User: The target is ribosome-binding factor A from Ruthia magnifica subsp. Calyptogena magnifica.

Target sequence: MLEQTSYRVERISELIRRELTLLLKTTTKDPRLSGVMITDVLASRDLSSAKVFYTVTKEDRTVVEPILSKASGFFRSRLSKTLDLRHTPALGFIFDSASNTGARIEQLLSKL

Starting nanobody, numbered sequentially: EVQLVESGGGVVQPGGSLRLSCAASGFTFSDYLMSWVRQAPGKGPEWVSIISPDGSGALYADSVKGRFTISRDNSKNTLYLQMNSLRPEDTALYYCARTHRKIDSDSGSYPFGHSSQGTLVTVSS

Predicted structure:
């Protein structure tokens, strides 16, 4: 049960990451989002919510964060249609700085 | 089977340049963030850079910012690292990684799921 749930959560998280990345590139018209990069997605075990980790390469996070928050319903609607999900996770956008991204990668690569 | 093969390393003088390549196979390359990571002798891994799946965005560690440029060619399934103004402290084994969080319990060893040999860069004064 836990193993099957983990596999499904991982699959849904990856699909969300891919689709949000595409939506940011192709569908979102706000130029302030052009520098947003989705670094990770973590769906909850019951798939009711998903944490969407992002970073910024152009605009300040204080400009980007409210725009992403306001657009979450739009993203969720597009995910529901594209991924053919009965219950699409609610999206929470979490800023992930370059240093935090690097630390996470280094932690995952560490094996002593 | 996921495979990542690095090349382009060598010995270079301080101030020199090298271009590293990473050939990817066994997965849909264009779907993933990709990273360069380096490991100096006797030290832990150090993240160098990460690039978005379409190549439109990139981040760099402070130690290499302004000197290194990450890029990718999704039509060739290849990741690149252009290294300029090299310093002795850049001496390390460089390897690429598919940057993805694993959810299952046996994923704690590598973010890319497979080990790679890397390519050695030596900057000798």
């Amino acid at each position: 049960m836990l193993e099957q749930t983990s596999y499904r959560v991982e699959r849904i998280s990856e699909l969300i990451r891919r689709e949000l990345t595409l939506l940011l590139k192709t569908t979102t018209k706000d130029p302030r989002l052009s520098g947003v990069m989705i670094t990770d997605v973590l769906a909850s075990r019951d798939l009711s919510s998903a944490k969407v980790f992002y970073t910024v390469t152009k605009e300040d996070r204080t400009v980007v964060e409210p725009i992403l928050s306001k657009a979450s319903g739009f993203f969720r609607s597009r995910l529901s249609k594209t991924l053919d999900l009965r219950h699409t996770p609610a999206l929470g956008f979490i800023f992930d700085s370059a240093s935090n991204t690097g630390a996470r990668i280094e932690q995952l690569l560490s094996k002593l | 089977e996921v495979q990542l093969v690095e090349s382009g390393g060598g010995v270079v003088q301080p101030g020199g340049s090298l271009r590293l390549s990473c050939a990817a196979s066994g997965f849909t390359f264009s779907d993933y963030l990709m990273s360069w990571v380096r490991q100096a002798p006797g030290k832990g891994p150090e993240w160098v850079s990460i690039i978005s799946p379409d190549g439109s965005g990139a981040l760099y560690a402070d130690s290499v910012k302004g000197r290194f440029t990450i890029s990718r060619d999704n039509s060739k399934n290849t990741l690149y690292l252009q290294m300029n103004s090299l310093r002795p402290e850049d001496t390390a084994l460089y390897y690429c990684a598919r940057t993805h969080r694993k959810i299952d319990s046996d994923s704690g060893s590598y973010p890319f799921g497979h080990s790679s040999q890397g390519t050695l860069v030596t900057v000798s004064s």

All structures and outcomes here come from computation rather than measurement. What do P53L, D54A and H100F do together?

Model: The variant is predicted to bind more weakly. In the binder's CDR2 loop, Pro53 originally rests against target Thr21 and Asp54 pairs with target Lys25, while His100 in CDR3 hydrogen-bonds to target Glu14. The variant cannot be placed reliably, but its nonpolar replacements could form neither polar link.

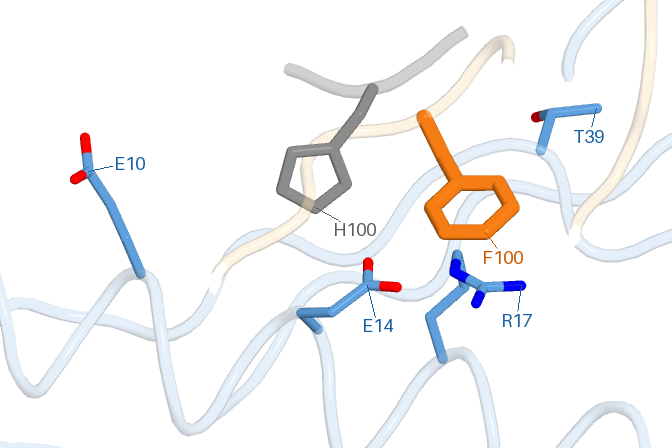
H100F near target Glu14 and Arg17, with the old side chain gray, the new one orange and target residues blue. Here and below, any dashes link polar atoms that lie close in one sampled model; the text counts only contacts that most of the models share.

User: What about S109T in CDR3?

Model: Predicted affinity is higher, and this becomes the working design. Binder Ser109 grazes target Leu108, whereas threonine has no lasting contact, and binder Arg101 leaves target Leu42. These contacts do not explain the gain.

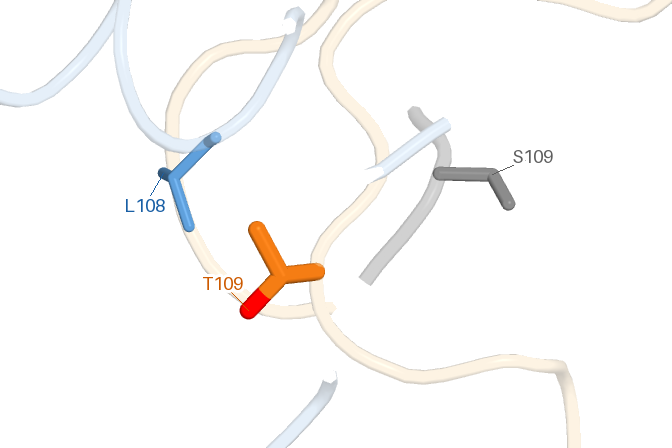
S109T near target Leu108, with the old binder overlaid on the new pose.

User: And K102R in the same loop?

Model: It is predicted to be harmful, so Lys102 stays. The charge is unchanged, and a faint contact merely moves from target Glu10 to Glu14, leaving the cause unclear.

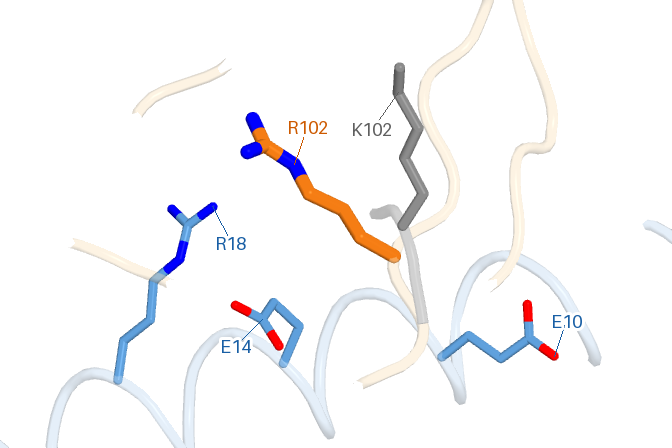
K102R near target Glu10, Glu14 and Arg18.

User: How does S52V in CDR2 fare?

Model: Predicted affinity is far lower. Binder Ser52 sits against Met37 on a target strand, and the valine variant has no dependable pose. This spot may not accommodate a branched, nonpolar side chain, even beside methionine.

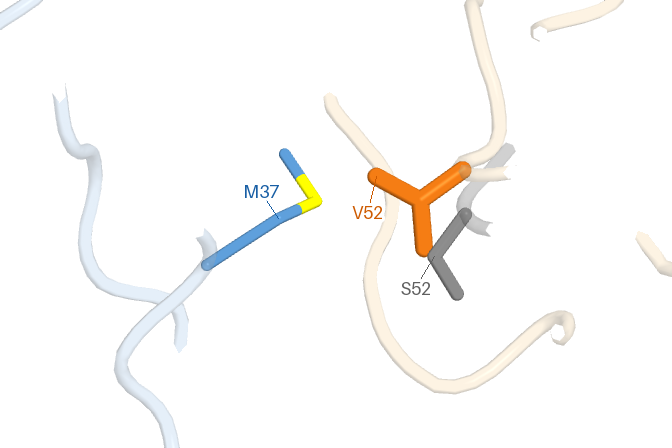
S52V beside target Met37.

User: What if L59F, I103F and G108R are combined?

Model: That variant is predicted to bind much more weakly. Binder Leu59, just past CDR2, nestles among target Met37, Thr55 and Ala98. In CDR3, Ile103 skims a target helix and Gly108 makes no regular contact. Added bulk may be the problem, but without a trustworthy pose no single substitution can be blamed.

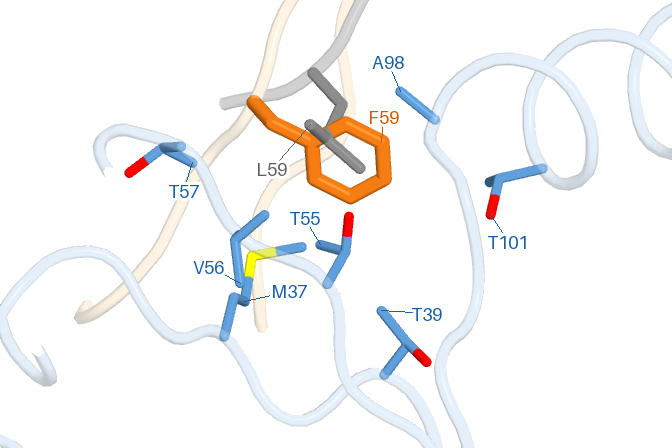
L59F among target Met37, Thr55, Ala98 and Thr101.

User: What about L33Q in CDR1, with S52N, P53D and R101K?

Model: Together they are predicted to be helpful, and all enter the working design. Binder Gln33 trades leucine's contact with target Arg17 for Met37 and a hydrogen bond to the Ile38 backbone. Binder Asn52 stays against target Met37, and Asp53 gains a salt bridge to target Lys25. These polar links may outweigh the bridge that binder position 101 loses to target Asp40.

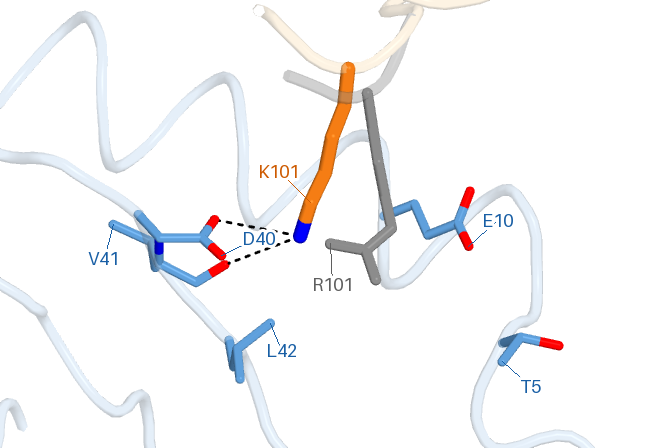
R101K near target Glu10 and Asp40.

User: How do Q33L, K101R and S107E compare with that?

Model: Predicted affinity is lower, so the working design stands. Binder Leu33 cannot keep the hydrogen bond to target Ile38, Arg101 only brushes target Glu10, and Glu107 in CDR3 finds no partner. Binder Asp104 also approaches target Glu10, possibly adding repulsion.

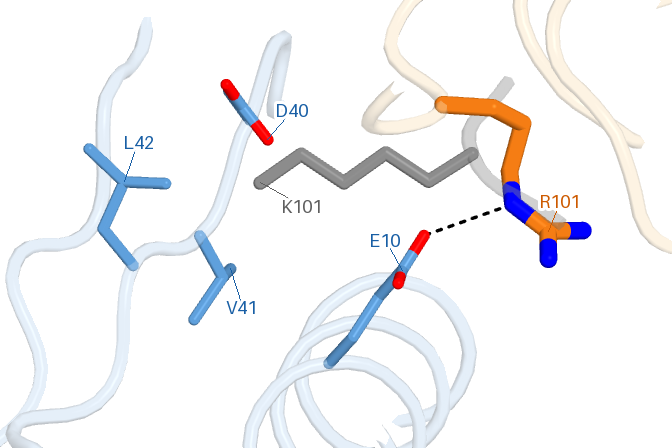
K101R near target Glu10, Asp40 and Leu42.

User: And N52M, L59Y and I103D?

Model: These are predicted to be very harmful. Beforehand, binder Asn52 meets target Met37, Leu59 meets target Thr55, Ala98 and Thr101, and Ile103 lies along target Glu14, Leu15 and Arg18. The new arrangement is uncertain, though crowding at 52 and 59 or an acid facing Glu14 could contribute.

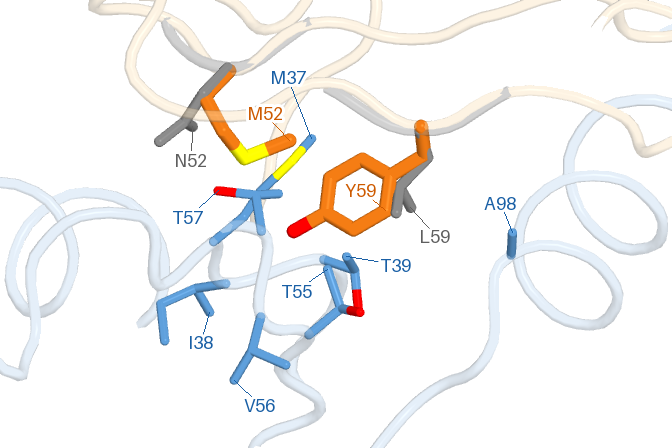
L59Y and N52M near target Met37, Thr55 and Ala98, overlaid on the earlier design's pose.

User: What happens with N52S, H100S and S107E?

Model: The variant is predicted to bind more tightly and becomes the working design. Binder Ser52 retains target Met37, Ser100 touches target Glu14 and Arg17 more lightly than histidine, and Glu107 remains unengaged. Binder Asp53 switches its salt bridge from target Lys25 to Arg17, and Lys101 settles against target Glu14. A smaller residue at 100 may give its neighbours room.

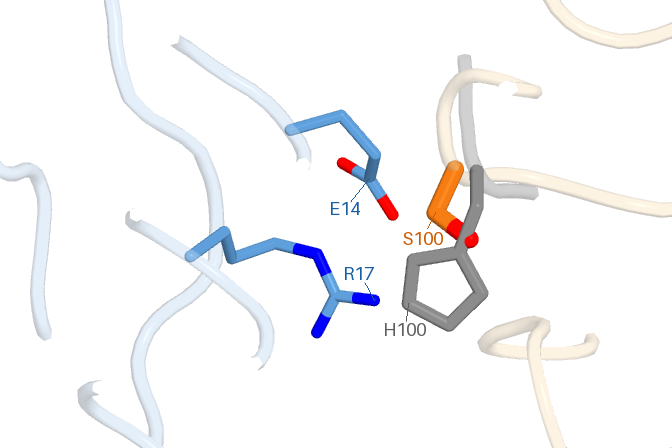
H100S beside target Glu14 and Arg17.

User: What does S35Y do, just after CDR1?

Model: It makes predicted affinity much lower. Tyrosine presses against target Ile105, which serine scarcely reaches, but binder Thr99 loses its own contact with Ile105. The ring probably disrupts an existing fit.

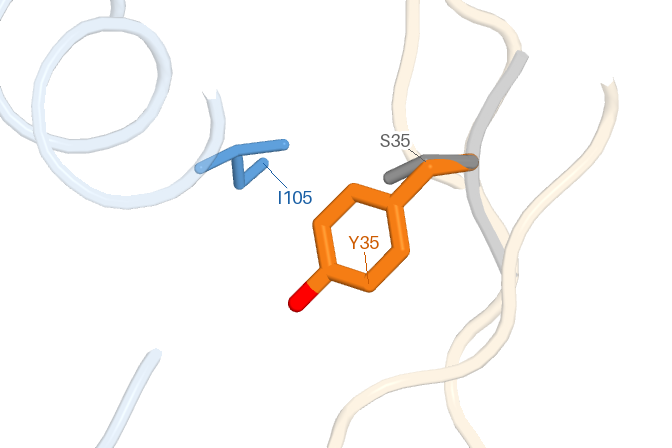
S35Y beside target Ile105.

User: How about I103L, Y110F and G113R in CDR3?

Model: The combination is predicted to bind more weakly. Binder Leu103 keeps target Glu14 and Leu15 but loses Arg11 and Arg18, while Phe110 loses tyrosine's contact with target Leu108. Binder Phe112 and, faintly, Arg113 reach target Leu112, apparently without compensating.

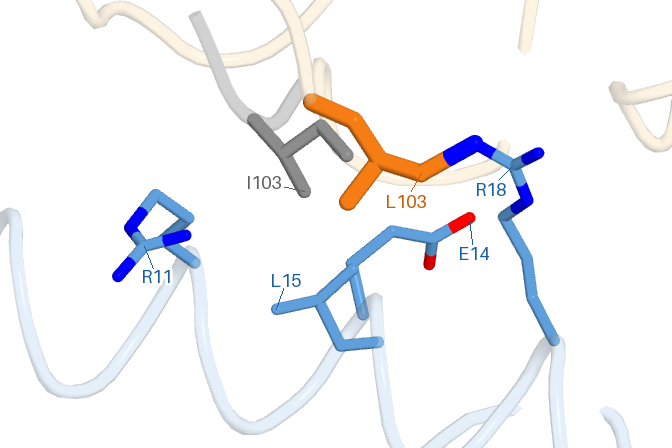
I103L near target Arg11, Glu14, Leu15 and Arg18.

User: And Q33L, I50S, K101I and T109S?

Model: Predicted affinity is far lower. Binder Ile101 touches target Glu10 but forfeits lysine's salt bridge to Asp40 and hydrogen bond to the Val41 backbone. Binder Leu33 gives up the bond to target Ile38, Ser50 loosens against target Met37, and Ser109 just reaches target Glu10. The lost charge is one plausible cause among several.

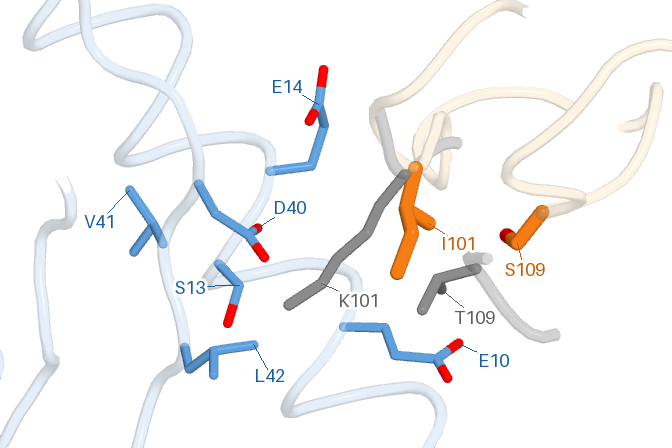
K101I and T109S near target Glu10, Asp40 and Val41.

User: What comes of Q33A, S100F, T109S and Y110N?

Model: They are predicted to be strongly harmful. Binder Phe100 leans on target Arg17, but Ala33 and Asn110 lose their predecessors' contacts, and position 109 still has none. Binder Lys101 also lets go of target Asp40 and Val41, suggesting a disturbed CDR3.

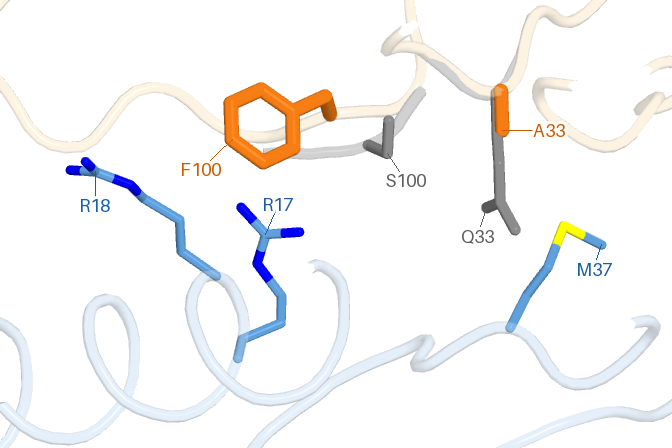
S100F and Q33A near target Arg17, Arg18 and Met37, with the old binder overlaid on the new pose.

User: What about Q33L, I51T and K101R?

Model: This variant is predicted to bind more tightly, and all three are carried forward. Binder Leu33 lies against target Arg17 and Thr39, giving up the Ile38 bond. Binder Arg101 loses lysine's hydrogen bonds but keeps target Glu14 and the Asp40 bridge, and binder Asp31 gains a backbone hydrogen bond with target Arg17. In CDR2, Thr51 grazes target Met37 as isoleucine does. The same Q33L and K101R fare worse in the earlier variant that lacks the Asp40 bridge, so their surroundings seem to matter.

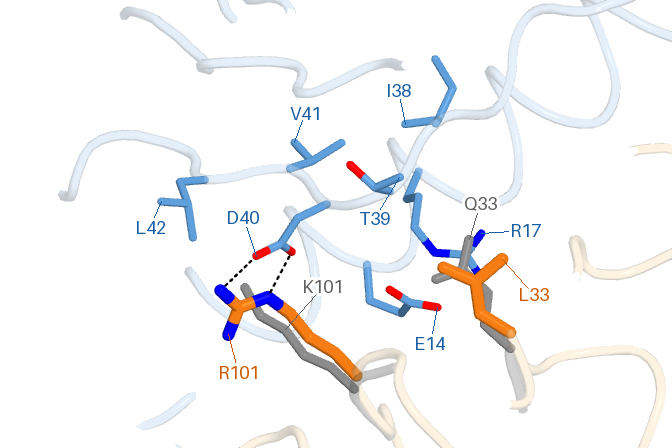
K101R and Q33L near target Glu14, Arg17, Thr39 and Asp40.

User: How do S100W, G108I and P111L fare?

Model: Much weaker binding is predicted. Binder Ser100 and Gly108 only skim the target and Pro111 has no stable contact, yet the variant lacks a credible pose. Larger side chains or an altered CDR3 shape could be responsible.

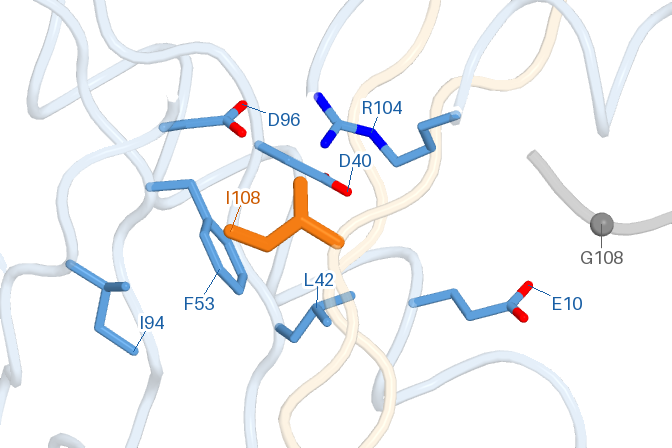
G108I near target Glu10, Asp40 and Leu42, overlaid on the earlier design's pose.

User: And D31S, D53S and S100I?

Model: Predicted affinity is much lower. The serines remove salt bridges from binder Asp31 to target Arg18 and from Asp53 to target Arg17, while Ile100 finds no lasting contact. The pose shifts, perhaps because those acids anchor it.

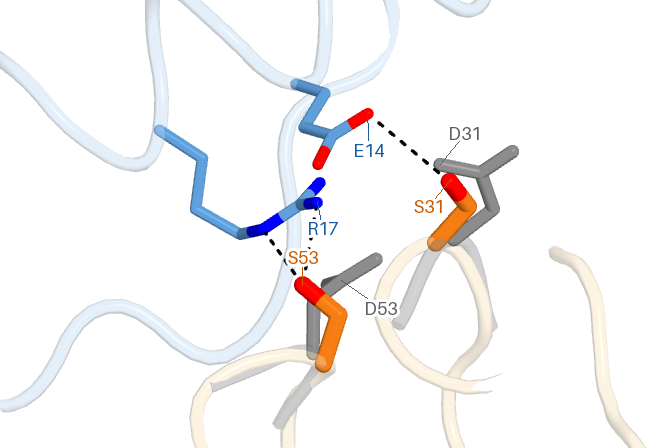
D31S and D53S near target Glu14 and Arg17, with the old binder overlaid on the new pose.

User: Which design is best overall, and what does this target want?

Model: The last working design, with net substitutions I51T, P53D, H100S, S107E and S109T, is predicted to bind far more tightly than the start, through a confidently modelled interface.

Its sequence: EVQLVESGGGVVQPGGSLRLSCAASGFTFSDYLMSWVRQAPGKGPEWVSITSDDGSGALYADSVKGRFTISRDNSKNTLYLQMNSLRPEDTALYYCARTSRKIDSDEGTYPFGHSSQGTLVTVSS

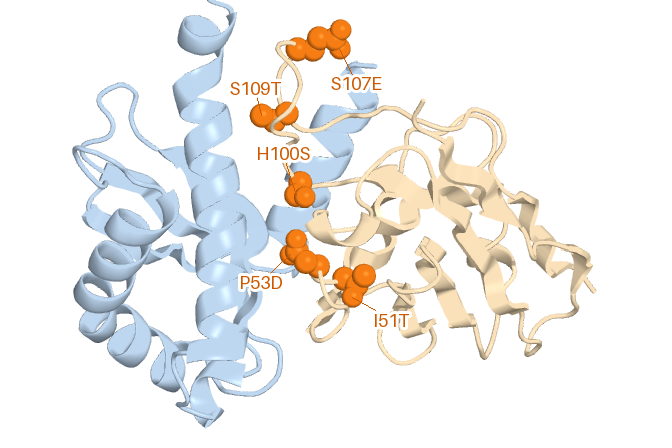
The final complex, with the target pale blue, the binder pale orange and side chains differing from the start as orange spheres.

The predictions favor complementary charges: binder Asp31, Asp53 and Asp54 facing target Arg18, Arg17 and Lys25, and a basic residue at 101 reaching target Asp40.

They also favor closely fitted hydrophobic contacts. Binder Ile103 lies along the target helix from Arg11 to Arg18, and Leu59 sits among target Met37, Thr55, Ala98 and Thr101. Binder Val37, Pro45, Trp47 and Thr99 cover the target helix bearing Ile105 and Leu109, while Tyr110 meets target Leu108 and hydrogen-bonds to Asp40.

Small polar side chains are preferred at binder positions 35, 52 and 100. Single substitutions argue against Tyr35, Val52 and Arg102. Aromatics at 59, large hydrophobic residues at 100 and replacements for Ile103 or Gly108 also look unfavorable, although that evidence comes only from combined substitutions.